# A nanobody interface with a group II intron maturase-specific domain

## The starting complex

The starting design is a 120-residue nanobody that lays its three CDR loops and part of its framework against a largely helical target, a group II intron maturase-specific domain-containing protein from Bacteroidota (possibly one domain of it).

Target: MSKITGKLFLGFDCAISISSKKRIAEKMKELDIVYLTHKSIVGVAQFLEPYIRGWVNYYGKFRLSALNPVFQLLKRRLVMWARKRYKRYKTSLNRAHDWLERVRAQFPGLFYHWRLGFY

Starting design: EVQLVESGGGLVQPGRSLTLSCAASGFTDDDDIYGWYRQAPGKQRELVAAISTTGSVVIDSVRGRFTISRDNAKNSIYLQMNSLRPEDTALYYCARTVLLGPSGDGMDYWGQGTQVTVSS

Numbering runs sequentially along each chain and follows no antibody scheme. All structures and changes in binding are computed, and none is measured.

At the centre, binder I33, L47 and T97 surround target F107. In CDR2, S52 and T54 hydrogen-bond to target S40, while in CDR3, L99 rests on target W99 and V103. Binder aspartates form the salt bridges: D31 with target R85, D60 with target R53 and R115, and D105 with target R102. Each step modifies the working design, the best found so far, and edits always refer to binder residues.

## Around target Q106 and Q46

In the presence of D108L, predicted binding appears essentially unaffected. The CDR3 aspartate lies against target Q106, whereas the leucine finds no steady partner. Binder A50 meanwhile gains contact with target F107, possibly offsetting the loss. The edit is not kept.

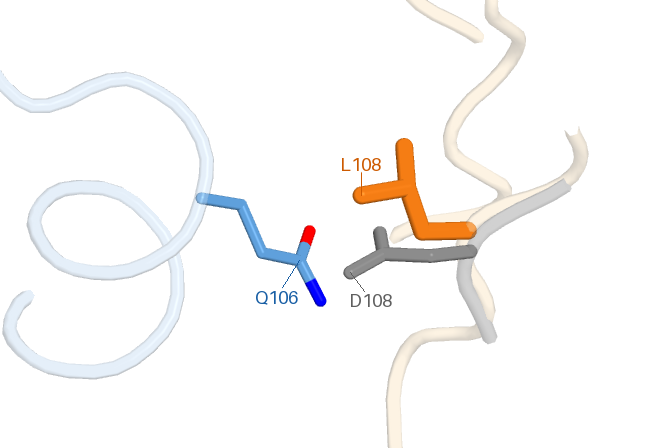
D108L beside target Q106, with the old side chain gray, the new one orange and the target blue. In every panel, a dashed line is a polar contact in that particular model; the text goes by what most predictions agree on, which may be fewer bonds.

The next step combines S52N, V57R, T97I and G104D, and the computed consequence is a large loss. Binder S52 originally bonds to target S40, V57 lies on target A45 and Q46, and T97 meets target Q106 and F107. An arginine may fit the valine's site poorly, but the variant cannot be placed reliably, so the cause stays open.

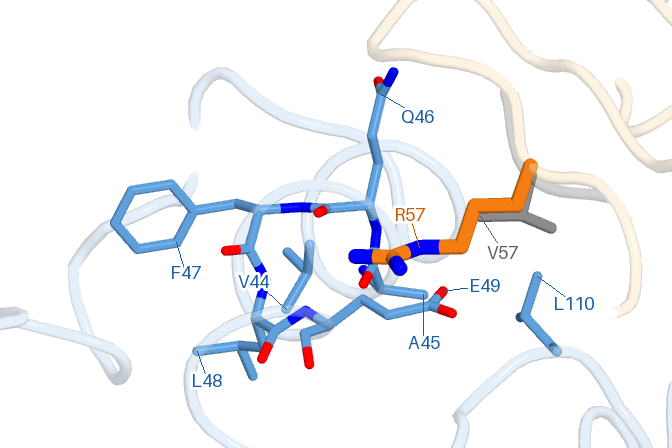
V57R laid onto the earlier pose, near target A45, Q46 and E49.

Introduced together, I33F, G55A, S56Y and G101D severely compromise predicted affinity. Binder I33 sits against target V42 and F107, and the backbone of S56 bonds to target Q46. Every replacement adds bulk and both glycines lose their flexibility, so crowding is plausible, although no dependable structure confirms it.

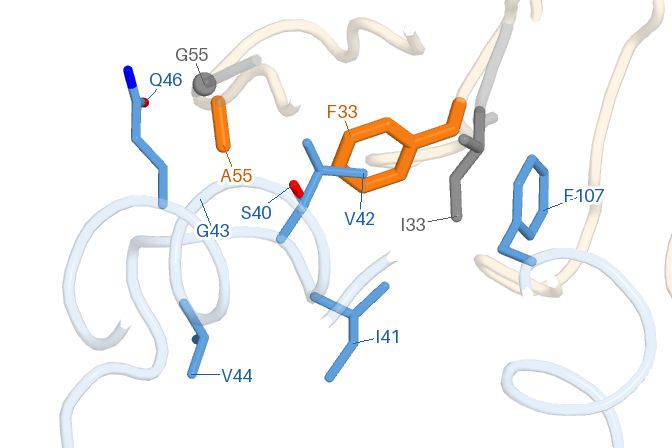
I33F and G55A laid onto the earlier pose, near target V42, Q46 and F107.

With V58I, modelled binding appears unchanged, and the edit is set aside. Both side chains only graze target R115, so the extra carbon probably has little to do at this CDR2 position. Neighbouring V57 gains contact with target L110 without evident benefit.

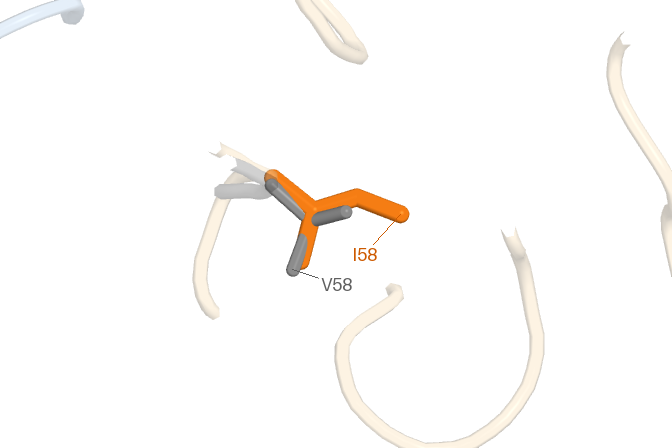
V58I, with no target residue near enough to be drawn.

## The CDR3 leucines and the CDR2 turn

For L100W, the predicted consequence is no appreciable difference. The leucine rests on target Y86 and Y89, and the tryptophan keeps both while reaching target R88. The site seems to accommodate a large ring without rewarding it, and the working design retains leucine.

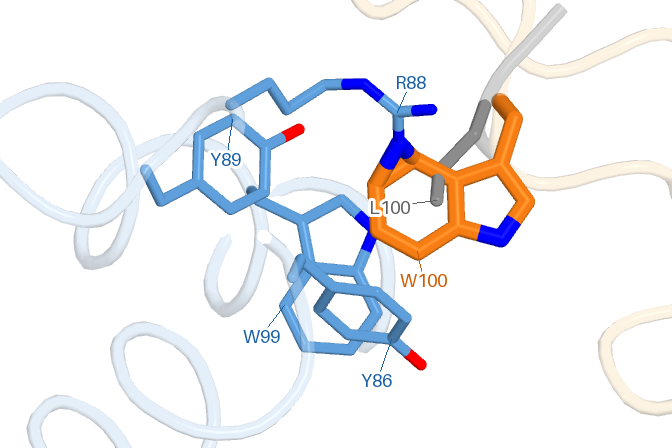
L100W among target Y86, R88, Y89 and W99.

Introduced into the binder, T54L, S56N, L99V and D105W give a far poorer computed affinity. No trustworthy arrangement emerges. Leucine lacks the hydroxyl with which T54 can bond to target S40, valine shortens the reach toward target W99, and tryptophan cannot form the salt bridge to target R102. Any of these could contribute.

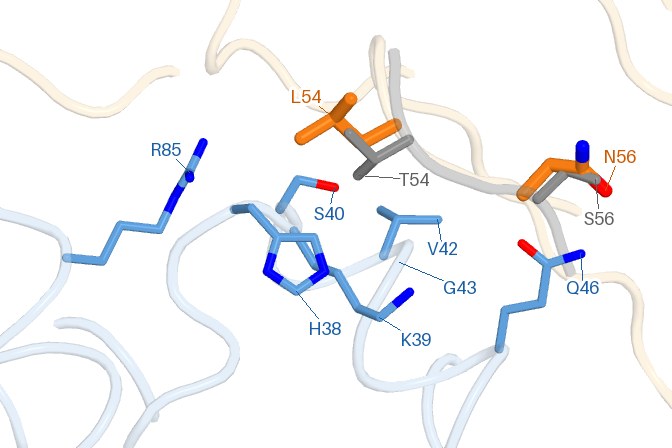
T54L and S56N near target K39, S40 and Q46.

In the presence of T54H, V58G, L100I and D105W, predicted binding appears greatly diminished. The threonine facing target S40 and the aspartate facing target R102 are again replaced, and the binder's position is again uncertain. Although D105W recurs, its effect cannot be separated from that of its companions.

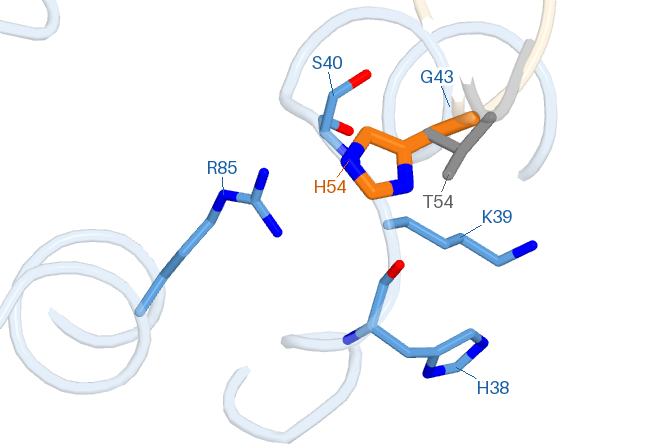
T54H laid onto the earlier pose, near target H38, K39 and S40.

S52M, V57L, D105Q and D108S together bring a large predicted loss. Methionine removes the hydroxyl directed at target S40, glutamine removes the charge paired with target R102, and leucine needs more room against target A45 and Q46. Without a credible model of the complex, these remain candidate explanations.

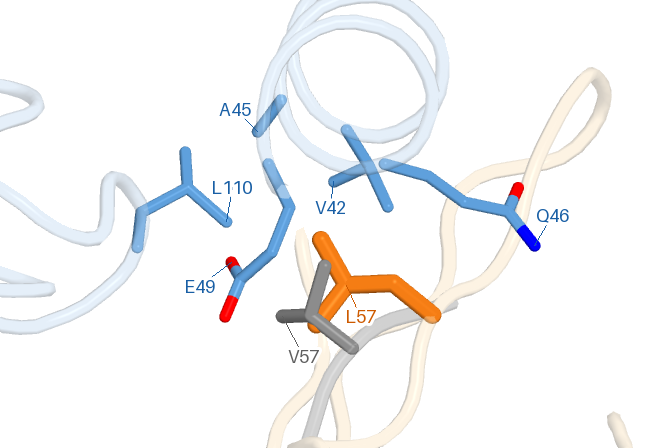
V57L near target A45, Q46 and L110.

Introduced alone, L99I conserves the expected affinity and is not carried forward. Isoleucine keeps the leucine's contact with target W99 but gives up target V103, while binder T97 gains a hydrogen bond to target Q106. This hydrophobic patch apparently accepts either isomer.

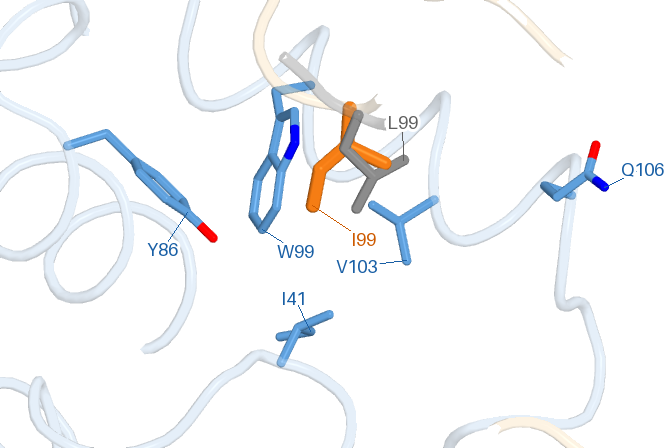
L99I beside target W99, V103 and Q106.

## CDR1 and the surroundings of target F107

With D30S, D31Y, I33P and L100I, modelled binding appears much weaker. Binder D30 has no steady partner, but D31 pairs with target R85 and bonds to target Y86. Tyrosine forfeits that charge, and proline may distort CDR1 where it meets target V42 and F107. The new contacts cannot be established.

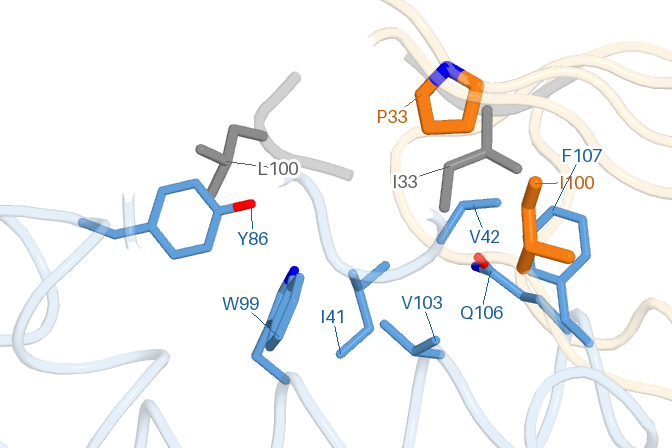
L100I and I33P laid onto the earlier pose, near target V42, Y86 and F107.

For G55V, V57M, G101Q and D108Y, the computed consequence is a large loss, with no well-defined complex. The original G55 skims target V42, G43 and Q46, and G101 skims target R88. Side chains at these positions might crowd the target or restrict the loops, though neither edit is tested alone.

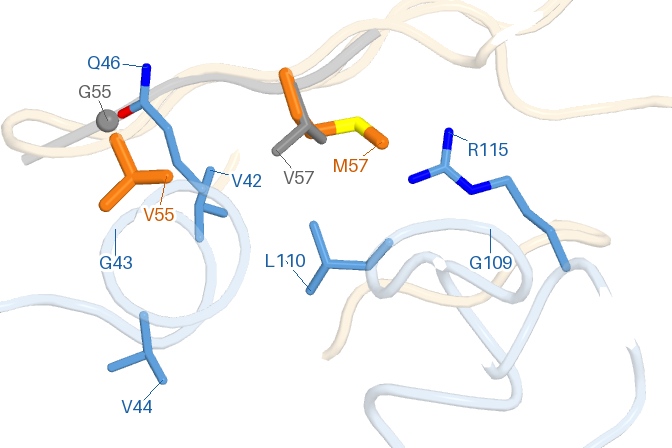
V57M and G55V laid onto the earlier pose, near target V42, Q46 and L110.

Introduced as a group, G55S, V58W, T97N and L99F sharply reduce predicted affinity. Asparagine puts a more polar group beside target F107, and phenylalanine puts a rigid ring where leucine fits against target W99 and V103. Disturbed central packing is only an inference, since the variant's placement is unresolved.

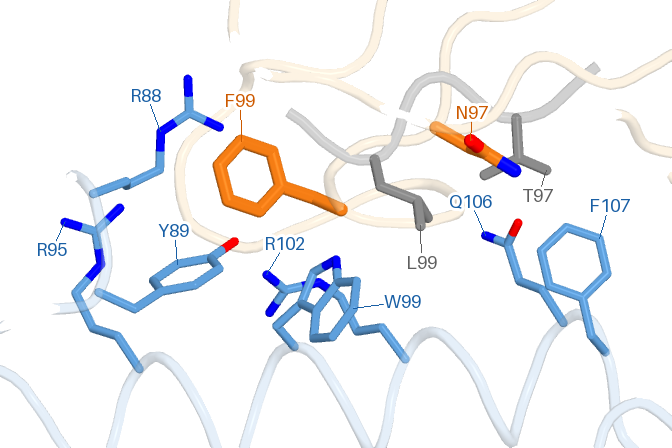
L99F and T97N near target W99, Q106 and F107.

In the presence of A50F, L99I, G104D and D105E, predicted binding appears diminished. Binder F50 reaches target F107 and L110, and I99 lies against target V103 and F107. However, E105 loses the aspartate's salt bridge to target R102, which D104 only brushes, and binder Y37 loses its bond to the backbone of target Q106. The added packing seems not to repay these polar losses.

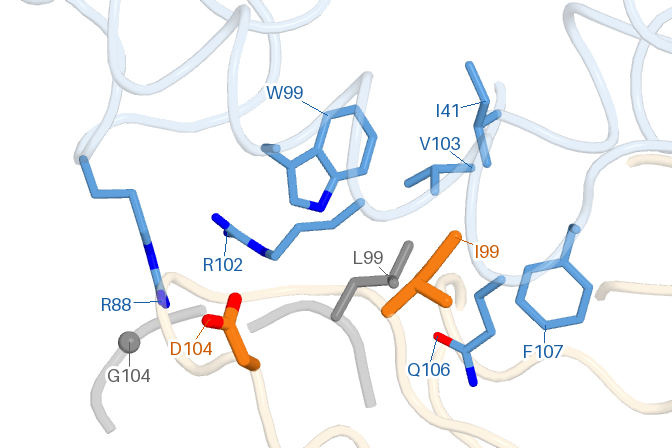
L99I and G104D near target W99, R102, V103 and F107.

## The target loop at K39 and S40

For T54D, the predicted consequence is a gain, and this variant replaces the starting sequence as the working design. Aspartate preserves the hydrogen bonds to the side chain and backbone of target S40, stays against target K39, and adds packing with that serine. Its negative charge plausibly suits the nearby lysine. Elsewhere, binder A50 now meets target F107, and V57 meets target L110.

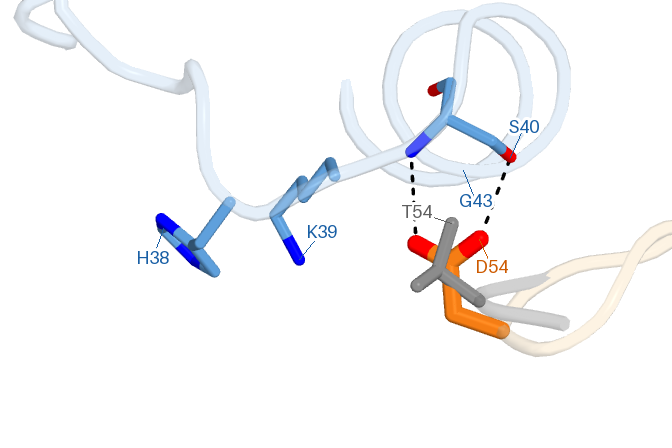
T54D beside target H38, K39, S40 and G43.

Introduced into this design, S52F severely compromises computed affinity and leaves no reliable complex. The serine bonds to target S40 while tucked against target V42. Phenylalanine cannot make that bond and is probably too large. This reading also fits the earlier combinations containing S52N and S52M, which both trade the small hydroxyl side chain for something bigger.

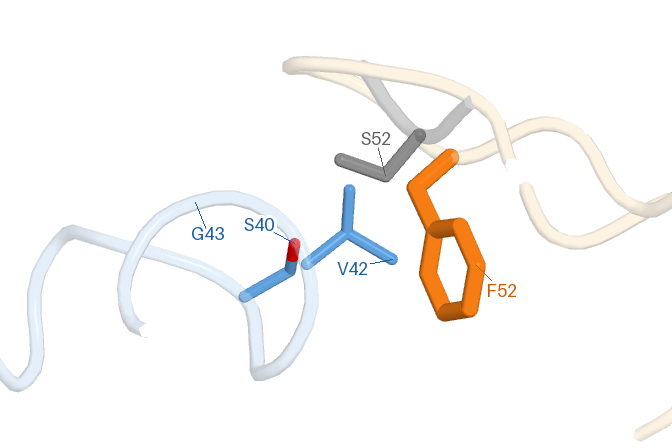
S52F near target S40, V42 and G43.

## The interface margins and centre

With D31L, S56G, G101K and G104S, modelled binding appears reduced. Binder L31 abandons the aspartate's contacts with target R85 and Y86, and L100 slips off target R88. Binder G56 keeps the backbone bond to target Q46, while K101 and S104 merely graze target R102. The missing salt bridge is a likely contributor, although it is not isolated.

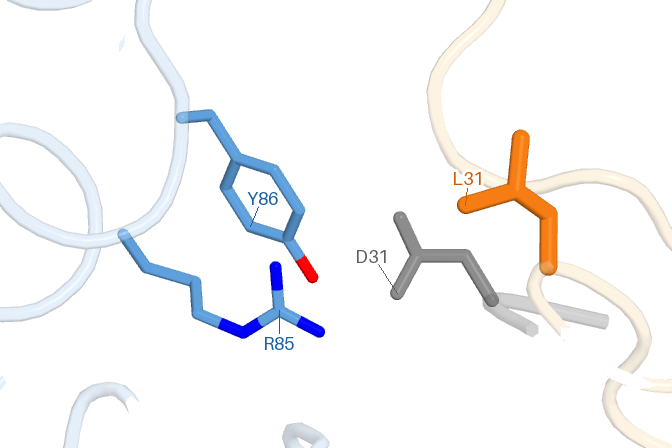
D31L beside target R85 and Y86.

I51L, S52V, V57L and L100W together bring a large predicted loss, and the binding geometry becomes uncertain. Since L100W alone is neutral in the starting design, suspicion falls on CDR2. There valine cannot reproduce the serine's bond to target S40, and leucine must fit where V57 meets target A45, Q46 and L110.

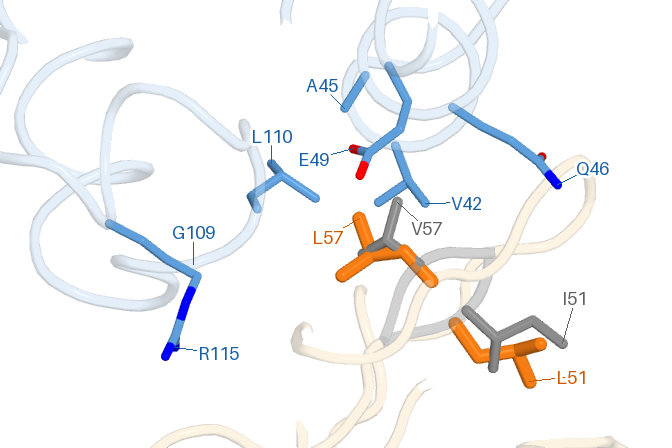
V57L and I51L near target V42, A45, Q46 and L110.

Introduced alone, I59E lowers the expected affinity. Both side chains make only glancing contact with target R115, so the contacts do not explain the decline. Placing an acid near an arginine evidently does not guarantee a salt bridge.

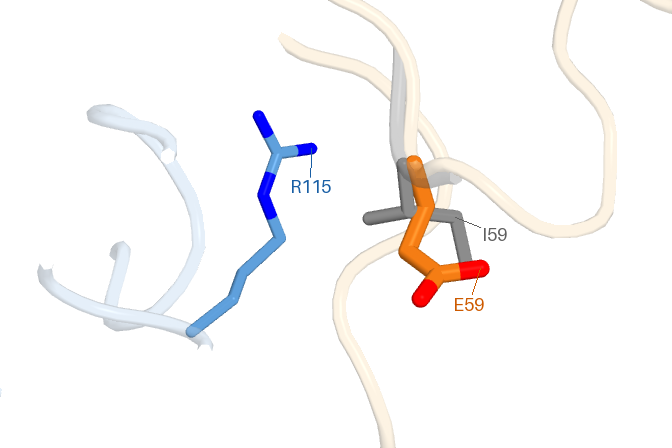
I59E near target R115.

In the presence of I33V, Y34F, T97S and D108L, predicted binding appears enhanced, and all four edits are kept. Binder V33 retains contact with target V42 and F107, while F34, like the tyrosine, has no steady partner. Before these edits, D108 in the working design hydrogen-bonds to target Q106. Afterwards S97 bonds to that glutamine while still touching target F107, and L108 packs against the glutamine instead. The backbone of binder L99 also gains a bond to target W99. This exchange of roles may help, but no single edit can be credited, and D108L alone is neutral in the starting design.

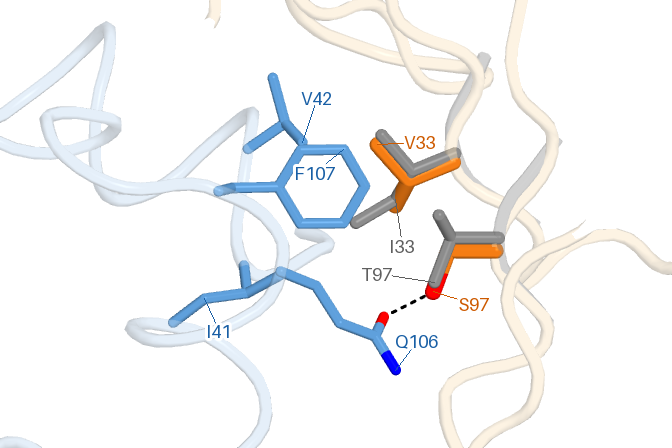
I33V and T97S near target V42, Q106 and F107.

## The interface as a whole

The best design carries I33V, Y34F, T54D, T97S and D108L, and is predicted to bind far better than the starting design.

Final design: EVQLVESGGGLVQPGRSLTLSCAASGFTDDDDVFGWYRQAPGKQRELVAAISTDGSVVIDSVRGRFTISRDNAKNSIYLQMNSLRPEDTALYYCARSVLLGPSGDGMLYWGQGTQVTVSS

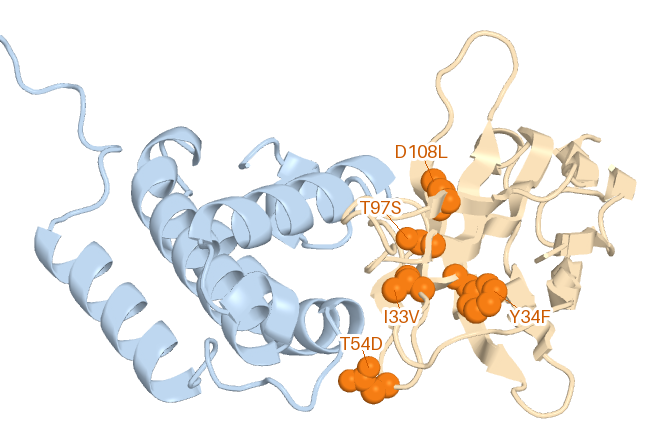
The whole final complex, with the target pale blue, the binder pale orange and the side chains that differ from the start as orange spheres.

The predictions favor a compact, mostly hydrophobic centre around target F107, supplied by binder V33, Y37, L47, A50 and S97. Beside it, target Q106 takes hydrogen bonds from binder Y37 and S97 and packing from L108. Binder position 99 accepts leucine or isoleucine against target W99, and position 100 accepts leucine or tryptophan against target Y86 and Y89.

In CDR2, they favor a small serine at 52 and an aspartate at 54, both bonding to target S40, with valine retained at 57 against target A45, Q46 and L110. The best design also keeps binder D31 paired with target R85, and D60, which is never varied, with target R53 and R115.

The clearest things to avoid are a bulky ring at binder position 52 and glutamate at 59. Combinations that remove D31 or D105, or replace the loop glycines, also fare poorly, though individual blame is uncertain. Overall, the predictions favor modest side chains with well-placed hydrogen bonds and charges over added bulk.